An arginine near the end of a helix, flanked by a valine and a glutamate, marks this site on the insertion element protein from Ferroglobus. The binder is an antibody Fv. All structures here are computer models, and the binding effects estimated from them have not been checked by experiment.

Target sequence: MMCPHCKSIKTVKMGCYHTKSGERRQRYKCKNCGRTFVLNPIKPRNYPEEFKEMVVKAVVREGVGVRQASRIFKLSPNTVTAWVREFSKKRPEK

Starting Fv: VH: QVQLQESGPGLVKPSETLSLTCTVSGGSMRGFNYSWIRQPPGKGLEWIGYISYIGYTKYNPSLRSRVTISVDTSKNQFSLKLSSVTAADTAVYYCARRYILDDLPDEERFIWGQGTMVTVSS VL: DIQMTQSPSSLSASVGDRVTITCQASQDIDDNLNWYQQKPGKAPKLLIYDADSLFTGVPSRFSGSGSGTDFTFTISSLQPEDIATYYCQQDFNGRTTFGLGTKVDIK

Backbone model:
Amino acid sequence: MMCPHCKSIKTVKMGCYHTKSGERRQRYKCKNCGRTFVLNPIKPRNYPEEFKEMVVKAVVREGVGVRQASRIFKLSPNTVTAWVREFSKKRPEK
Amino acid sequence: QVQLQESGPGLVKPSETLSLTCTVSGGSMRGFNYSWIRQPPGKGLEWIGYISYIGYTKYNPSLRSRVTISVDTSKNQFSLKLSSVTAADTAVYYCARRYILDDLPDEERFIWGQGTMVTVSS
Amino acid sequence: DIQMTQSPSSLSASVGDRVTITCQASQDIDDNLNWYQQKPGKAPKLLIYDADSLFTGVPSRFSGSGSGTDFTFTISSLQPEDIATYYCQQDFNGRTTFGLGTKVDIK
Repeated sequence: MMCPHCKSIKTVKMGCYHTKSGERRQRYKCKNCGRTFVLNPIKPRNYPEEFKEMVVKAVVREGVGVRQASRIFKLSPNTVTAWVREFSKKRPEK
Repeated sequence: QVQLQESGPGLVKPSETLSLTCTVSGGSMRGFNYSWIRQPPGKGLEWIGYISYIGYTKYNPSLRSRVTISVDTSKNQFSLKLSSVTAADTAVYYCARRYILDDLPDEERFIWGQGTMVTVSS
Repeated sequence: DIQMTQSPSSLSASVGDRVTITCQASQDIDDNLNWYQQKPGKAPKLLIYDADSLFTGVPSRFSGSGSGTDFTFTISSLQPEDIATYYCQQDFNGRTTFGLGTKVDIK
């Protein structure tokens, strides 16, 4: 497995962690540069636009917190934050 | 530094409308919810309601029939109107903001104004 | 609407004492509970947010715990400058309710 930082193939597995969505991800350590990394970082799932709108409305209109929305909709907090930030950037300031 | 400042008349006659403005300086209103809270002399804090930066409101059910909160993002202001006031509406009125996310420093996420005293009297 | 039952309504303690204040929500609010300190003539000051997160610059003798419906605020060693009224506040789903407050005095 090639280190993305120094391109060395001297890498070892160093346990796993679970994402907020429950997916299991393998960690690696490069023995050449000493950095740790995760292969194939979590990609956002493709969600219907109406589902994204429902999540954003809960946070923006109803005052549902990011952690609360993450639990209700079974999304990572980062996904909720990203969708709300995307919505906020599209709204023009007056 | 972002600051919130309440302004409006300090004396209002019974049966009239209490009207206050909160001015946000030093930052954009984008991404925040804006609240009004009051405190009668010697008593506890009472939430009046909030408005989101996009204009959606929620009100305390006990006050809802008399309360209107509005926002004007072009002036960096939000306002409170409380109709048909009585002596029971005498209080210090605070405006406050809360960030809708959690990816800012906490001192930017939660900010209160200094408060303004409003007395309802003949 | 969510009701907050805060207790006690007042207390007196000696400098150095451990002080505990509780709030109970009428429904599950997860960790959406904040604690404020208010001194006479001043705006409330946020001490603890999200049940147990210490606000920037707040002394470490202040702490919060709990989730769901039962929440606790603790001053581990009361100082003279901690004389104030303390309020819990829920903000679940954007609606806010304050507890009635706890006045803390020094004996």

Binder residues carry H: (heavy) or L: (light), and unprefixed residues belong to the target. Numbering is sequential along each chain. Each variant is built on, and compared with, the best design so far, called the baseline.

## Variant 1

H:L101Q replaces a leucine resting on Val66, Thr81 and Val84, H:D103N neutralizes the partner of Arg85, and L:F92W enlarges a ring lying against Gln68. The variant is far inferior by the score. It has no reliable modeled pose, so the cause is unclear.

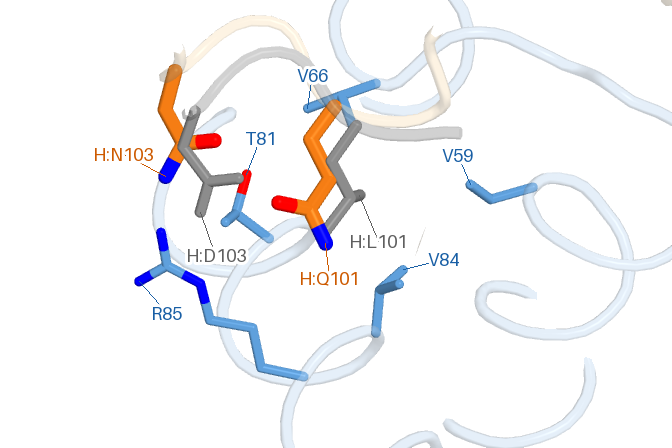
H:L101Q and H:D103N near Val66, Thr81, Val84 and Arg85, with old side chains gray, new ones orange and target residues blue. The close-ups each come from a single predicted structure, whose polar contacts are dashed; the discussion ignores those that don't recur across predictions.

## Variant 2

H:S52D charges a serine grazing Val60, L:D31L removes a salt bridge to Arg67, and L:G94T replaces a glycine that hydrogen-bonds to Gly63, backbone to backbone. Predicted binding is far weaker. The model cannot place this Fv confidently, and no single edit can be blamed.

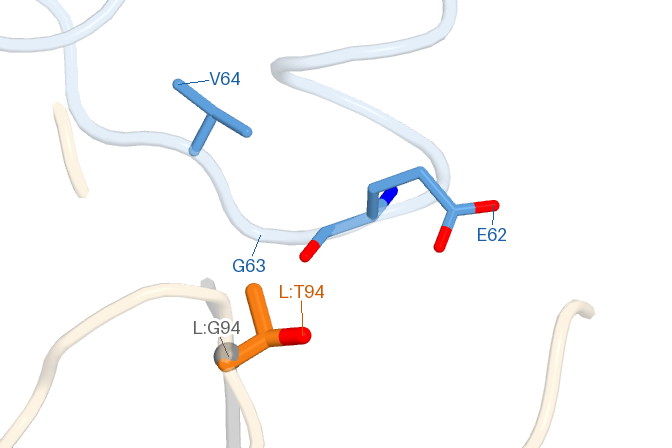
L:G94T near Glu62, Gly63 and Val64, with the variant laid onto the baseline pose.

## Variant 3

H:N33Y and H:D102Y put large rings where contact is faint, with Val60 and Gly63 for the first and Val66, Arg67 and Thr81 for the second. L:G94S alters the glycine bonded to Gly63. By the score, this is far inferior. Crowding is possible, but the pose is too uncertain to tell.

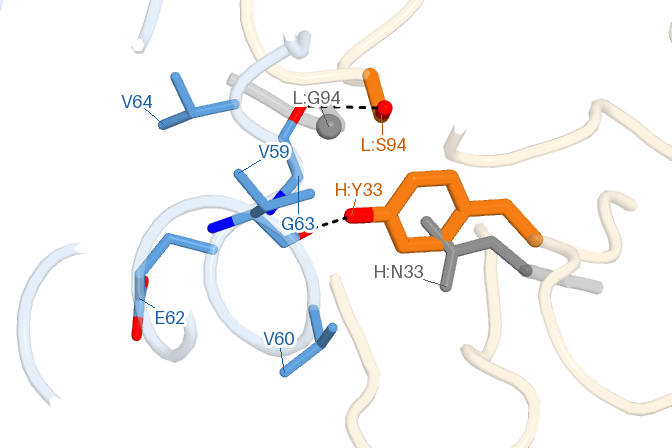
H:N33Y and L:G94S beside Val60, Gly63 and Val64.

## Variant 4

H:I54D replaces an isoleucine lying against Val60, Phe87 and Arg91. L:F92H and L:N93Y change residues that meet Gln68 through packing and a hydrogen bond, respectively. The variant is predicted to bind more tightly, and all three edits enter the baseline.

H:Asp54 forms a salt bridge with Arg61. L:Tyr93 covers Val64 and Gln68 and keeps the hydrogen bond, while L:His92 only brushes Gln68. H:Tyr53 also settles against Phe87 and Ser88, and H:Ile100 against Val60. Charge pairing and broader packing may both contribute.

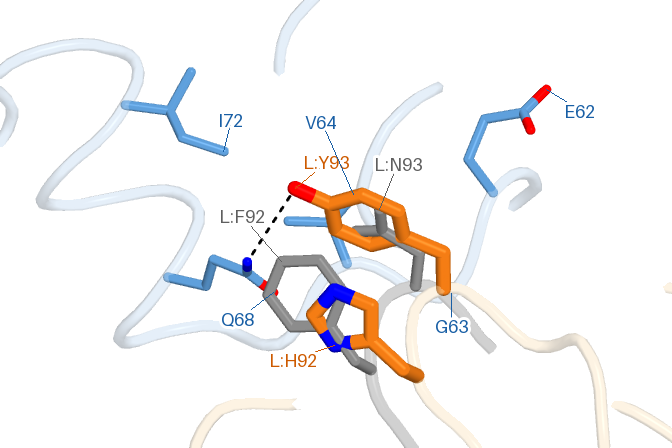
L:N93Y and L:F92H near Val64, Gln68 and Ile72.

## Variant 5

H:R30A trims an arginine that now hydrogen-bonds to the backbone of Ser88 and Lys90. The score is essentially unchanged, and the baseline stays. Alanine hardly reaches Ser88, which suggests those bonds bring little net benefit.

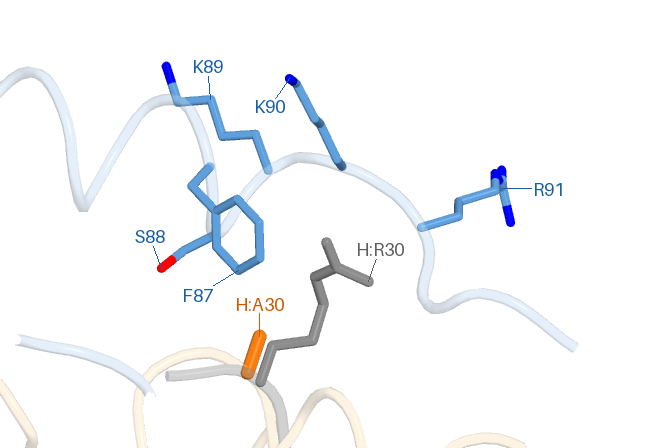
H:R30A beside Ser88 and Lys90.

## Variant 6

H:Y56L removes a ring that lies along Arg61 and Glu62 and hydrogen-bonds to the glutamate. Binding is predicted to weaken. Leucine retains only Arg61, and H:Tyr53 loses Phe87 and Ser88. New contacts from H:Ser52 to Arg61 and H:Asp54 to Val60 apparently fail to compensate.

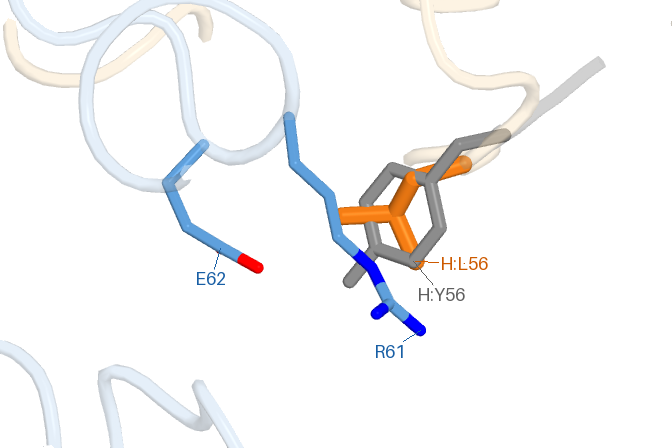
H:Y56L at Arg61 and Glu62, with the old binder laid onto the new pose.

## Variant 7

H:R30I swaps the arginine bonded to the Ser88 and Lys90 backbone for a branched hydrocarbon. It is superior by the score and joins the baseline. Isoleucine rests against Ser88, plausibly offering more surface than alanine with less flexibility than arginine.

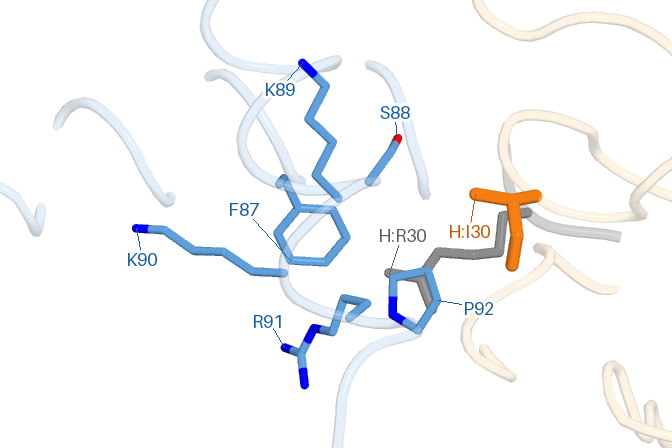
H:R30I near Phe87, Ser88 and Lys90.

## Variant 8

H:Y56N shrinks the residue on Arg61 and Glu62, H:I100V the one on Val60 and Val84, and L:Y93H the one on Val64. Together they are inferior by the score. H:Asn56 touches Arg61 and bonds to its backbone but misses Glu62, and H:Val100 makes only glancing contacts. These losses may outweigh L:His93 keeping Val64 and hydrogen-bonding to Gln68.

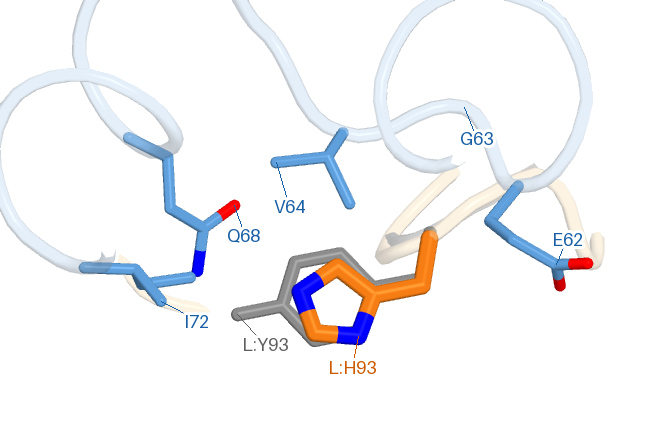
L:Y93H beside Val64 and Gln68.

## Variant 9

H:G31L adds a side chain where glycine has no consistent target contact. The model predicts tighter binding, so the edit is carried forward. Leucine leans on Ser88, and this added surface seems to outweigh losing the H:Tyr53 hydrogen bond to Ser88 and the H:Ile100 contact with Val84.

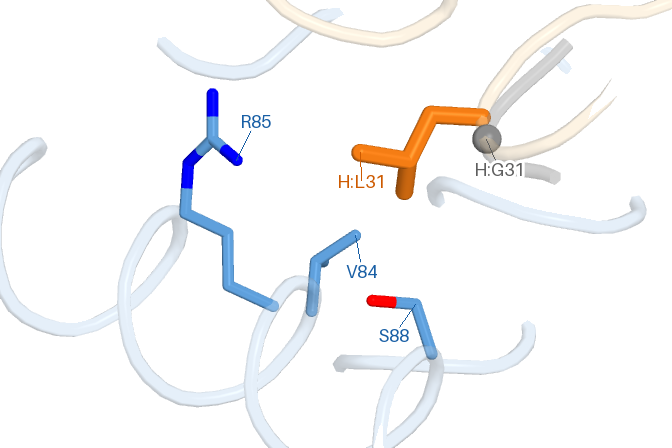
H:G31L near Val84, Arg85 and Ser88.

## Variant 10

H:L31R charges the residue on Ser88, H:Y56S removes the ring on Arg61 and Glu62, and H:D103L removes the salt bridge to Arg85. The result is predicted to bind far more weakly. No dependable pose emerges to show which change matters most.

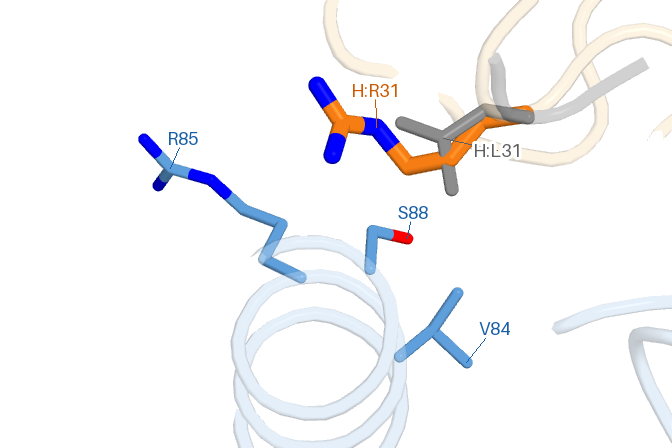
H:L31R near Val84, Arg85 and Ser88.

## Variant 11

H:Y50R replaces a tyrosine bonded to the Arg61 backbone, H:S52A a serine against Val60, and H:Y56K the ring on Arg61 and Glu62. The variant scores about level with the baseline and is not adopted.

H:Arg50 preserves the backbone bond, while H:Ala52 only skims Val60. H:Lys56 forms a salt bridge with Glu62 but also lies against the like-charged Arg61, so attraction and repulsion may cancel.

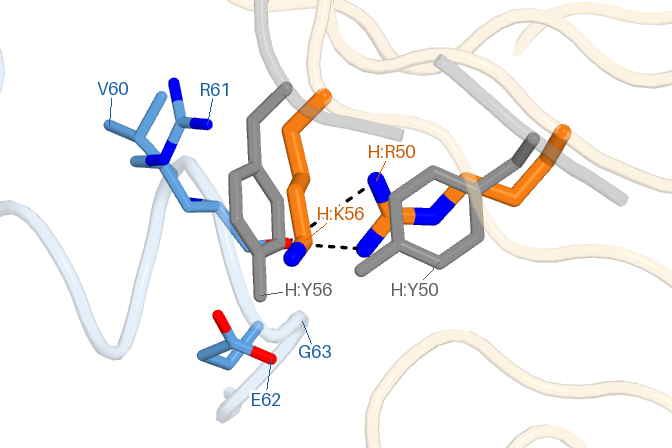
H:Y56K and H:Y50R around Arg61 and Glu62.

## Variant 12

H:Y56H alters the ring on Arg61 and Glu62, H:K58R the lysine paired with Glu62, and H:L101E the leucine on Val66, Thr81, Val84 and Arg85. The combination is far inferior by the score.

H:His56 loses Glu62, although H:Arg58 keeps its salt bridge. H:Glu101 pairs with Arg85 and retains Val66 but leaves Thr81 and Val84. A carboxylate on this largely nonpolar patch is probably costly, though its share is not isolated.

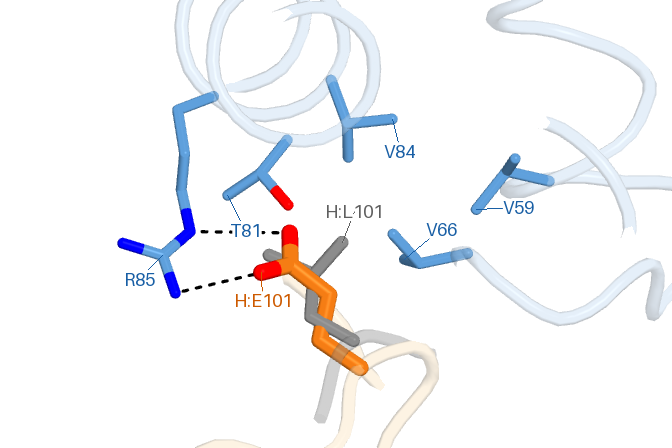
H:L101E among Val66, Thr81, Val84 and Arg85.

## Variant 13

H:D103F exchanges the aspartate paired with Arg85 for an aromatic ring. Weaker binding is predicted. Phenylalanine reaches Thr81, but the salt bridge disappears, and H:Tyr99 and H:Leu101 also lose Arg85. The aspartate may hold that arginine in place for its neighbors.

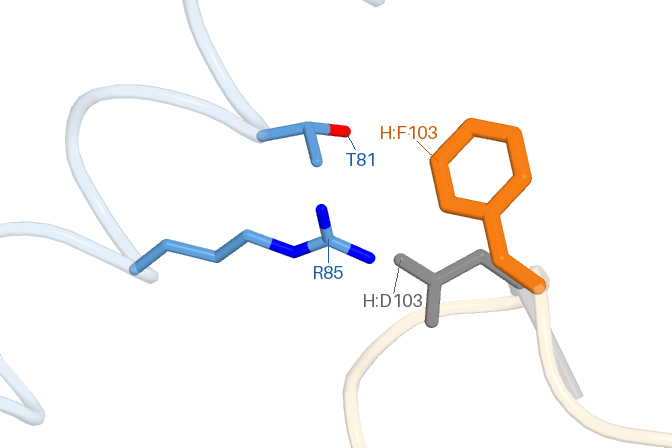
H:D103F beside Thr81 and Arg85.

## Variant 14

L:Y93T shortens the residue covering Val64. Predicted binding hardly changes, and tyrosine stays. Threonine merely grazes Glu62, Gly63, Val64 and Gln68, so the ring appears dispensable in this baseline.

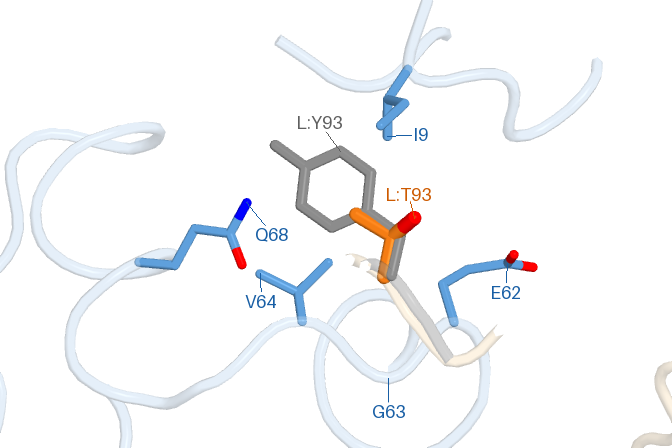
L:Y93T near Val64 and Gln68, with the old binder laid onto the new pose.

## Variant 15

H:L101Q, now alone, puts an amide in place of the leucine on Val66, Thr81, Val84 and Arg85. It proves inferior by the score. Glutamine keeps all but Arg85, while H:Tyr53 and H:Asp54 lose Phe87. A polar group probably pays for shedding water beside the valines, as glutamate may in variant 12.

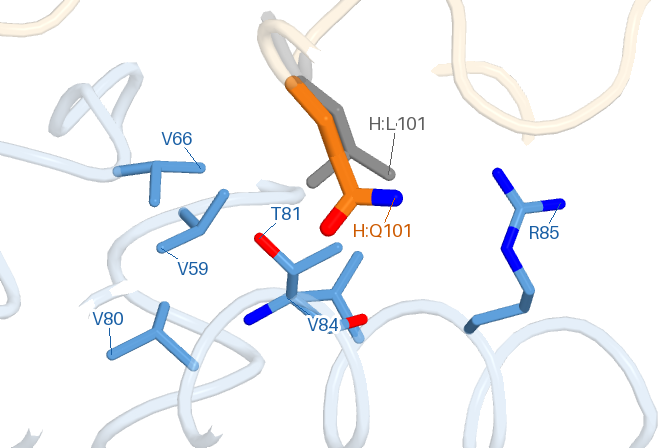
H:L101Q among Val66, Thr81, Val84 and Arg85.

## Variant 16

H:I30V shortens an isoleucine that, in the current baseline, only brushes Ser88. The score stays about the same, and isoleucine is retained. Valine touches Ser88 just as lightly, so the missing carbon seems to matter little.

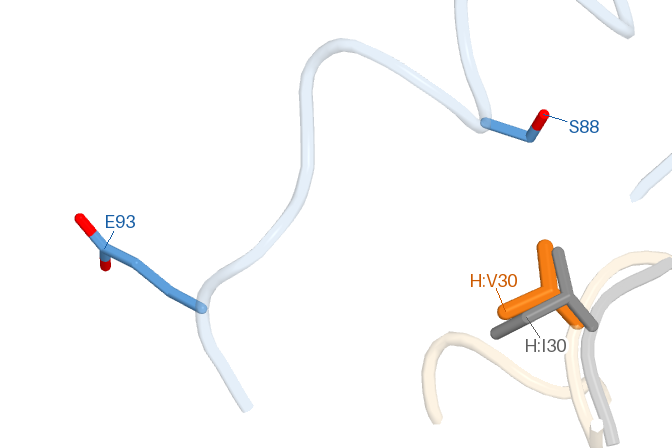
H:I30V near Ser88 and Glu93.

## Variant 17

H:I30N makes the same residue at the edge of Ser88 polar. Predicted binding is comparable, leaving the baseline in place. Asparagine also just skims Ser88. With H:Leu31 now against that serine, position H:30 may matter less than it does in variant 7.

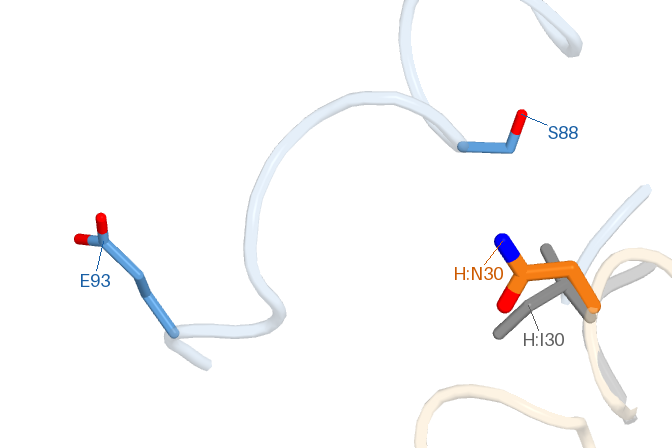
H:I30N near Ser88 and Glu93.

## The resulting design

The best design is variant 9, which carries H:R30I, H:G31L, H:I54D, L:F92H and L:N93Y. It is predicted to bind far more tightly than the start, with a confidently modeled interface.

Final Fv: VH: QVQLQESGPGLVKPSETLSLTCTVSGGSMILFNYSWIRQPPGKGLEWIGYISYDGYTKYNPSLRSRVTISVDTSKNQFSLKLSSVTAADTAVYYCARRYILDDLPDEERFIWGQGTMVTVSS VL: DIQMTQSPSSLSASVGDRVTITCQASQDIDDNLNWYQQKPGKAPKLLIYDADSLFTGVPSRFSGSGSGTDFTFTISSLQPEDIATYYCQQDHYGRTTFGLGTKVDIK

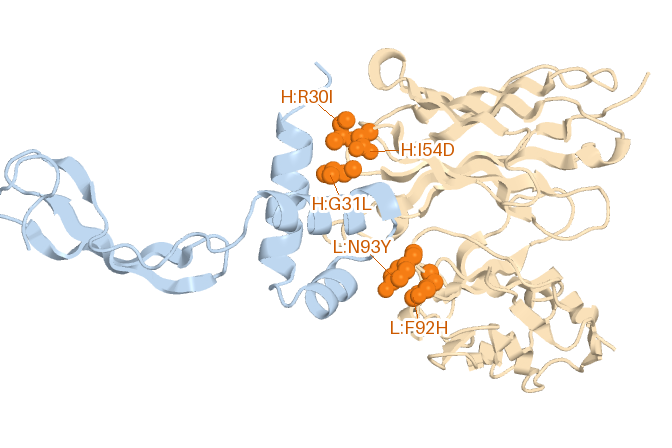
The whole final complex, with the target pale blue, the binder pale orange and side chains that differ from the start as orange spheres.

## What the predictions favor

The heavy chain carries most of the interface. In CDR-H3, the predictions favor a nonpolar side chain at H:101 for Val66, Thr81 and Val84, and an acid at H:103 for Arg85. In CDR-H2, they favor a residue at H:56 that reaches both Arg61 and Glu62, as tyrosine does. Around it, H:Asp54 and H:Lys58 supply matching charges, though neither is tested alone. In CDR-H1, hydrophobic bulk against Ser88 helps, and with leucine at H:31, position H:30 tolerates valine or asparagine.

On the light chain, L:Asp30 pairs with Arg71, and L:93 accepts tyrosine or threonine. L:Gly94 is prudent to keep, since both variants replacing it score far lower, albeit alongside other edits. The clearest things to avoid are a polar residue at H:101, loss of the acid at H:103, and a side chain at H:56 that gives up Glu62.